# Side-chain edits in a minibinder for PaaY

A phenylalanine on a target loop, met by a cluster of the binder's nonpolar side chains, is the landmark of this site on PaaY, a phenylacetic acid degradation protein from Klebsiella pneumoniae. All structures and outcomes here are computed, and none has been tested by experiment.

Target: MPIYQIDGLTPVVPEESYVHPTAVLIGDVILGKGVYVGPNASLRGDFGRIVVKDGANIQDNCVMHGFPGQDTVVEEEGHIGHGAILHGCVIGRNALVGMSAVIIDGAVIGENSIVGASAFVKANAEMPANHLIIGSPAKADSHPERTGAGVEKTRYP

Starting 92-residue binder: SGLKTMADVEAEAAKIEKEVSDKSAEELKDLAKSLFRRAKAAMTALWELWKADPELQMQYADVPGRLEQAADEMYQKFIDGEVESEAFQPVN

Folding the sequences together gives this model.
């Protein structure tokens, strides 16, 4: 229910995107087509802009927020696992963010990469494409080509 | 903005909090836009200071949440009091 505009900025929710009734969307939030926003997700576009592009999904209890001038972006087909926290970061196309991962200001996750469950990706970390990214603080797997773009995503339990 | 230090930012946050807390929904109706814009300006100044000196985050970590809560409190007062504000509106 709580989808509301703030200071003339209204969340953009295309007809073919789904926002669960318990999710909260505030202000400068822009969803693409075919987006899913799960129960109790909080997308706060009050200060920093929130962008979730076509085909991405935001699972249960996720938080997206950020400072003014530091957009939080999920590129096309990004998958944000249950309880992840995204604050001022960019999640690359077709990347998967594992449940309870925390990714903060200035971090960039390369396309097709997989952030492991509970990983902490620190500020300004630039994580490569096509990698498994794990740990706290997170690091890219030393064998990047084994996960290449053709590897089917695996959902974490 | 005139907010040059984290102490300036915290003082501004405290003023915003007090204005929101002390006022009814009707009193806030015409102030909400300016109060929100002041909160956003304070948050902008905070972020610039934190980028320049990350250790400041540890001293003032609660300030972003306080500014966020002040905006949420204004919204809640409008809902509870059935007061319409152009700055904060539910979306049908």
């Amino acid at each position: 229910m709580p989808i509301y505009q703030i200071d003339g900025l209204t969340p953009v929710v295309p007809e073919e995107s789904y926002v669960h009734p318990t999710a909260v969307l505030i202000g400068d939030v822009i969803l693409g087509k075919g987006v899913y926003v799960g129960p109790n997700a909080s997308l706060r576009g009050d200060f920093g802009r929130i962008v979730v592009k076509d085909g991405a999904n935001i699972q249960d209890n996720c938080v997206m927020h950020g400072f003014p001038g530091q957009d939080t972006v999920v590129e096309e087909e990004g998958h944000i696992g249950h309880g992840a926290i995204l604050h001022g970061c960019v999640i690359g196309r077709n990347a998967l963010v594992g449940m309870s991962a925390v990714i903060i200001d200035g971090a960039v996750i390369g396309e097709n990469s997989i952030v492991g469950a509970s990983a902490f990706v620190k500020a300004n970390a630039e994580m490569p494409a096509n990698h498994l990214i794990i740990g706290s603080p997170a690091k890219a797997d030393s064998h990047p080509e084994r996960t290449g773009a053709g590897v089917e995503k695996t959902r974490y339990p | 903005s005139g907010l040059k230090t984290m102490a300036d930012v915290e003082a501004e946050a405290a003023k915003i909090e007090k204005e929101v807390s002390d006022k009814s929904a009707e009193e806030l109706k015409d102030l909400a836009k300016s109060l929100f814009r002041r909160a956003k300006a304070a948050m902008t100044a905070l972020w610039e200071l934190w980028k320049a000196d990350p250790e400041l985050q540890m001293q003032y970590a609660d300030v972003p949440g306080r500014l966020e809560q002040a905006a949420d409190e204004m919204y809640q007062k409008f809902i509870d009091g059935e007061v319409e504000s152009e700055a904060f509106q539910p979306v049908n």

The binder's second helix lies against target Phe47, Phe67 and Pro68, its fourth helix faces Arg44, and its tail pairs with the target's backbone from Ile3 to Asp7. Each step edits the current lead, initially the starting binder.

## 1. Phe88Tyr

Binder Phe88, in the tail strand, rests against target Ile6. Making it tyrosine should weaken binding. The variant cannot be placed reliably on the target, perhaps because the added hydroxyl suits this nonpolar spot poorly.

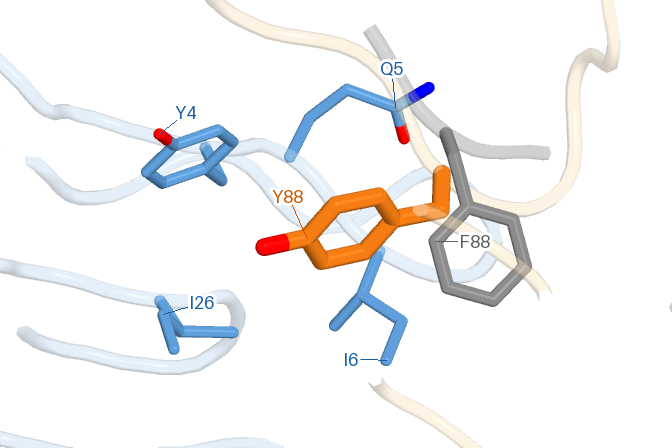
Phe88Tyr near target Tyr4, Gln5, Ile6 and Ile26, with the old side chain gray, the new one orange and target residues blue. Here and below, any dashes link polar atoms that lie close in one sampled model; a bond that most other predictions lack is treated as absent in the text.

## 2. Glu86Thr

Binder Glu86, in the loop before that strand, only grazes target Gln5. Threonine here presumably makes the binder inferior to the current lead. No dependable binding geometry emerges. So faint a contact cannot explain this, though a side chain branched near the backbone might distort the loop.

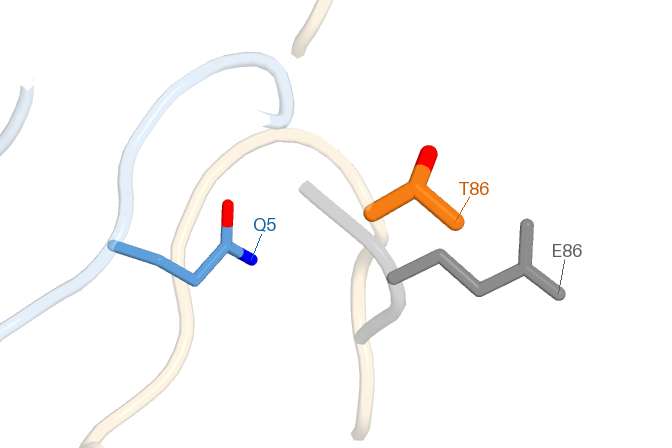
Glu86Thr beside target Gln5.

## 3. Thr44Tyr

Binder Thr44, on the second helix, touches target Pro68. Of the current lead and the tyrosine variant, neither is predicted to bind better. The ring meets the same proline and finds no further partner, so the lead is unchanged.

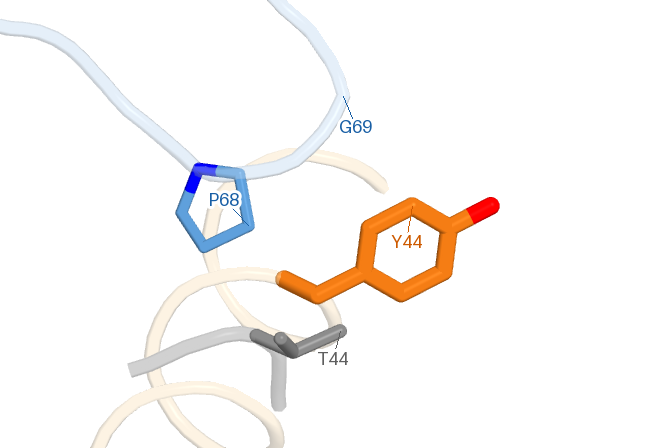
Thr44Tyr beside target Pro68 and Gly69.

## 4. Ala87Leu

Binder Ala87, in the tail loop, shares a backbone hydrogen bond with target Asp7. Leucine yields a binder expected to grip more firmly, and the edit is carried forward. The bond persists while the longer side chain settles against Ile6 and Asp7. This added burial probably outweighs a change elsewhere, as binder Glu68 trades its salt bridge with target Arg44 for contact with Phe47.

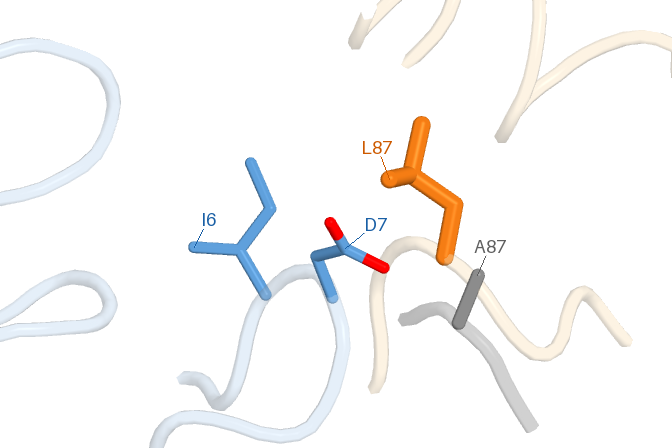
Ala87Leu beside target Ile6 and Asp7.

## 5. Trp50His

Binder Trp50, on the second helix, leans on target Phe67. Introducing histidine should make binding weaker. The smaller, more polar ring holds no stable contact, which likely leaves Phe67 less covered. Binder Phe36 also parts from target Asp7.

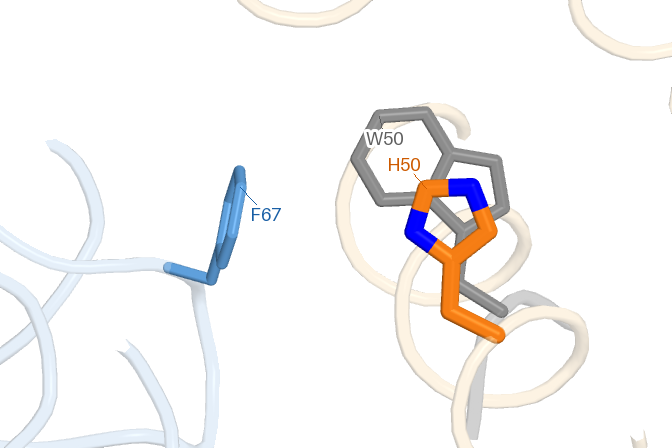
Trp50His beside target Phe67.

## 6. Trp47Tyr

Binder Trp47, a helical turn earlier, touches target Phe67, Gln70 and Asp105 and hydrogen-bonds to Gln70. With tyrosine, predicted binding falls below the current lead's. The new ring keeps Phe67 and Asp105 but loses Gln70, and binder Leu46 and Trp50 leave Phe67. The broad indole seems both to supply a hydrogen bond and to support its neighbors.

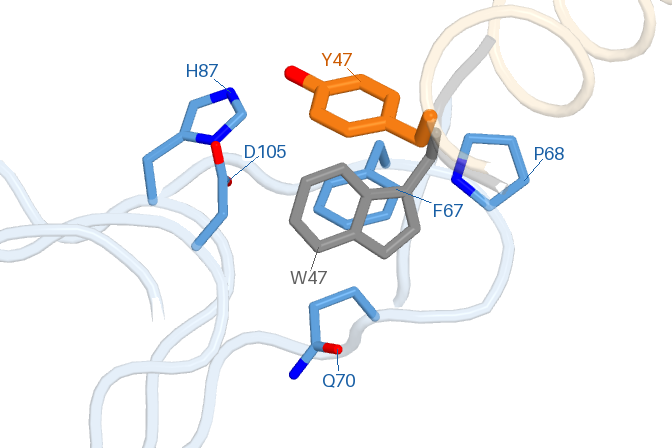
Trp47Tyr among target Phe67, Pro68, Gln70, His87 and Asp105.

## 7. Glu86Gln

In the current lead, binder Glu86 has a backbone-mediated hydrogen bond to target Gln5. Between the lead and the glutamine variant, the prediction favors neither, and glutamate stays. Gln86 only brushes Gln5. Given the threonine result, an unbranched shape may matter more here than charge.

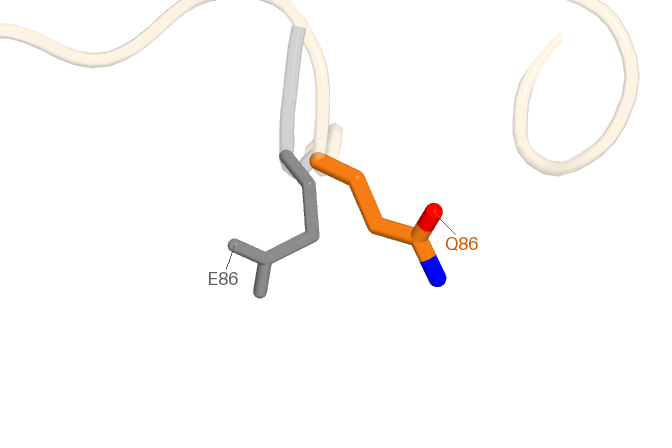
Glu86Gln, with no target residue close enough to be drawn.

## 8. Gln89Arg

Binder Gln89, in the tail strand, lies against target Gln5 and pairs with its backbone. Arginine gives a binder expected to hold about as firmly, and is not adopted. The side-chain contact and binder Glu86's bond to Gln5 disappear, but the backbone pairing survives and may be enough.

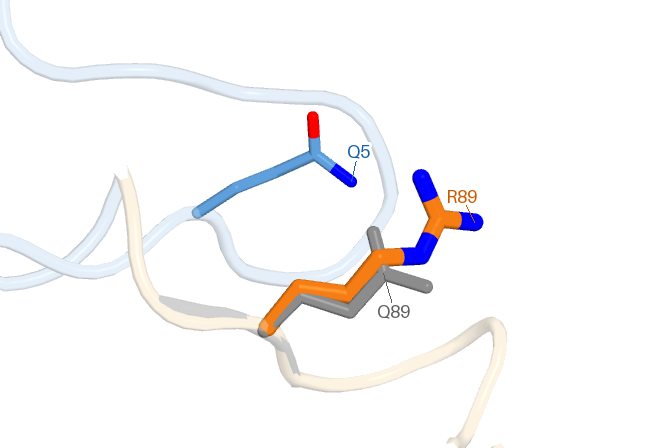
Gln89Arg beside target Gln5.

## 9. Gln89Ser

The same glutamine, still paired with and resting on target Gln5, now becomes serine. This should tighten binding, and the variant becomes the current lead. Ser89 keeps the pairing and adds a hydrogen bond to Gln5, while binder Leu87 gains a backbone-mediated bond to that residue. A short polar group apparently fits better than long glutamine or arginine.

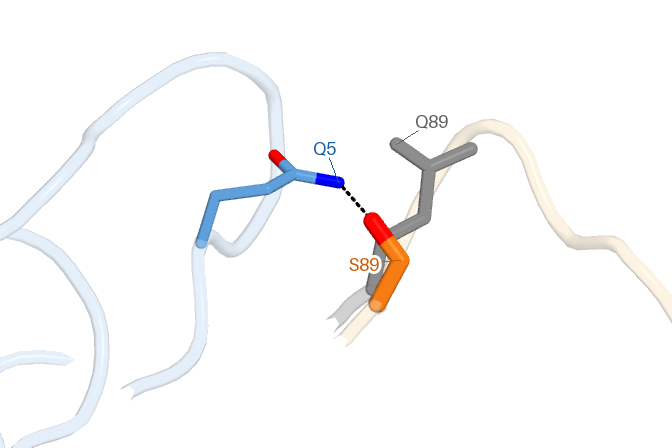
Gln89Ser beside target Gln5.

## 10. Asp72Arg

Binder Asp72, on the fourth helix, forms a salt bridge with target Arg44 but sits near the like-charged Asp46. Arginine presumably makes the binder superior in affinity, and is retained.

Arg72 itself lies near positive Arg44, so its direct contact does not explain the gain. Around it, binder Tyr75 reaches target Asp46, and binder Glu68 exchanges a hydrogen bond to target His65 for bonds to His87 and Arg44. Relieved repulsion from Asp46 and this rearrangement may both contribute.

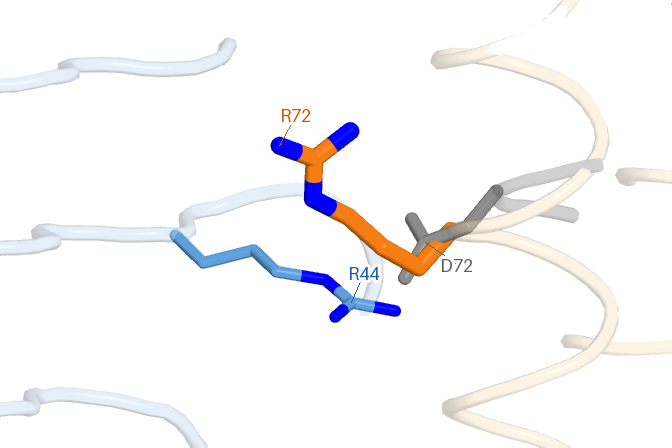
Asp72Arg beside target Arg44.

## 11. Phe36His

Binder Phe36, on the second helix, nestles among target Ile6, Asp7, Asp46 and Phe47. Of the current lead and the histidine variant, the lead is the better predicted binder. His36 keeps Phe47 and hydrogen-bonds to the Asp46 backbone, but gives up Ile6 and Asp7, and binder Lys33 replaces Arg37 in the salt bridge to Asp7. The new polar bond seemingly cannot repay the lost packing.

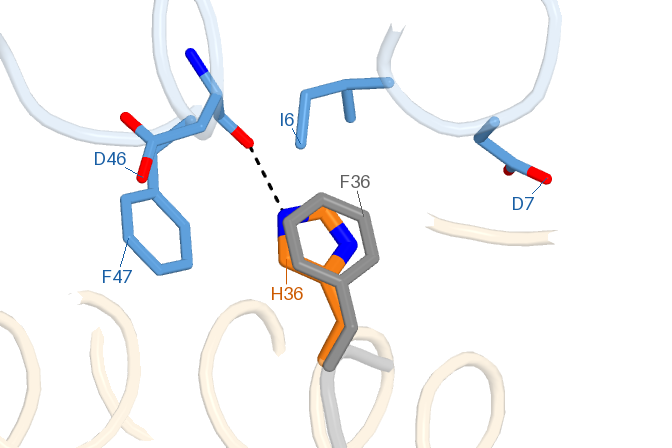
Phe36His among target Ile6, Asp7, Asp46 and Phe47.

## 12. Trp50His

Histidine is now tried in the updated lead, where binder Trp50 still touches target Phe67. The modelled grip is less firm. His50 again finds no lasting partner, and binder Ala39, Lys40 and Leu46 lose target Phe47, Pro68 and Phe67, respectively. Tryptophan may help seat the whole helix.

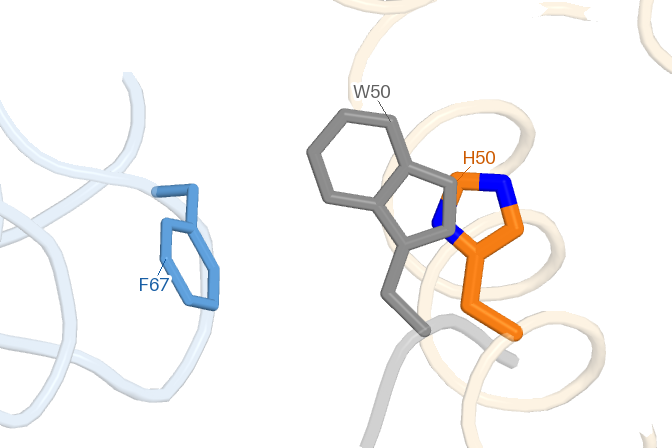
Trp50His next to target Phe67.

## 13. Pro64Met

Binder Pro64, on the fourth helix, also touches target Phe67. Substituting methionine should leave binding about the same, so proline remains. Met64 keeps the contact, but binder Met43, Leu46 and Trp50 lose theirs with Phe67, and Trp50 meets target Ala123 and Asn124 instead. These gains and losses may cancel.

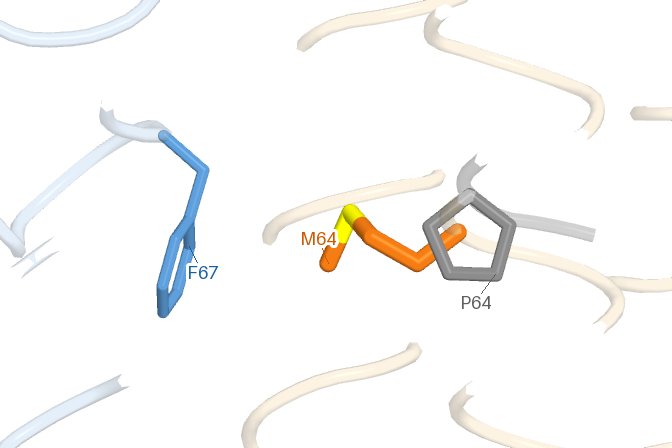
Pro64Met beside target Phe67.

## 14. Phe88Leu

Binder Phe88 now contacts target Tyr4, Ile6 and Ile26. Leucine presumably leaves the binder inferior to the current lead. It reaches Tyr4 and Ile6 but not Ile26, and binder Ala39 and Leu46 slip off target Phe47 and Phe67. Together with the tyrosine result, this suggests that the spot needs a full ring without a polar tip.

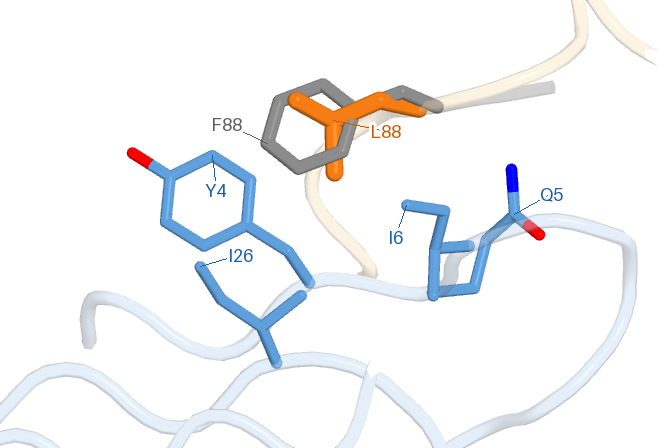
Phe88Leu near target Tyr4, Gln5, Ile6 and Ile26.

## 15. Arg72Phe

Binder Arg72, close to the like-charged target Arg44, becomes phenylalanine. Of the two designs, the current lead is predicted to bind better. Phe72 scarcely meets Arg44, while binder Phe36 and Trp50 lose target Asp7 and Phe67. Merely avoiding a negative charge seems insufficient, and a flexible polar side chain may suit these charged surroundings better.

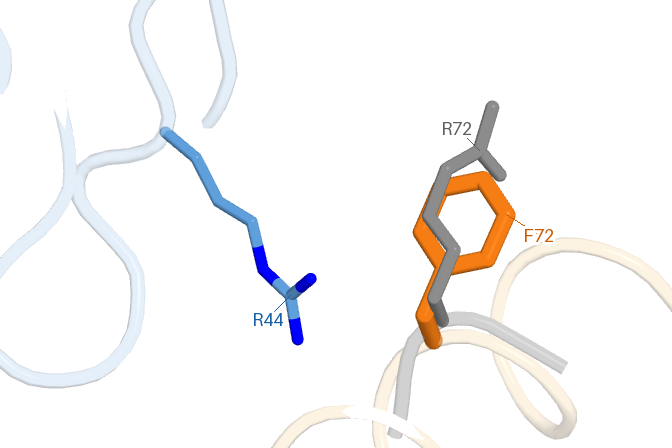
Arg72Phe beside target Arg44.

## The resulting design

The best design carries Ala87Leu + Gln89Ser + Asp72Arg. It is predicted to bind far better than the starting binder, with a confidently modelled interface.

Final binder: SGLKTMADVEAEAAKIEKEVSDKSAEELKDLAKSLFRRAKAAMTALWELWKADPELQMQYADVPGRLEQAAREMYQKFIDGEVESELFSPVN

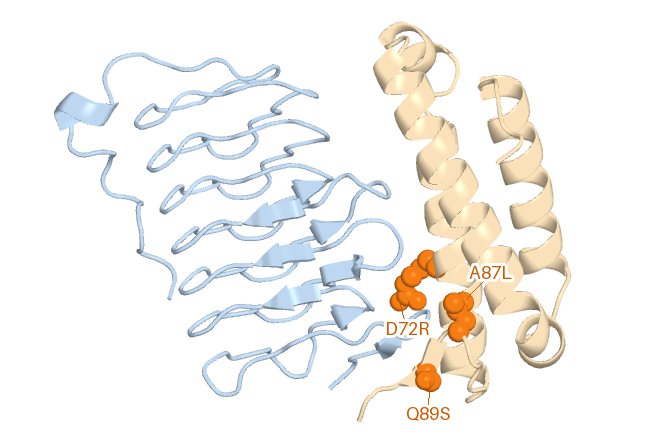
The final complex, with the target pale blue, the binder pale orange and side chains that differ from the start as orange spheres.

## What the target wants

Around target Phe47, Phe67 and Pro68, the predictions favor a nonpolar helix face with large aromatics: binder Phe36, Trp47 and Trp50. Smaller or more polar rings fare worse, while positions 44 and 64 tolerate the larger residues tried without benefit.

Along target Ile3 to Asp7, they favor backbone pairing supported by leucine at binder position 87, phenylalanine at 88 and a small polar serine at 89. Tyrosine or leucine at 88 and threonine at 86 are best avoided.

Near target Arg44 and Asp46, they favor arginine at binder position 72 over aspartate or phenylalanine, so a charge is best judged against its whole neighborhood and not a single salt bridge.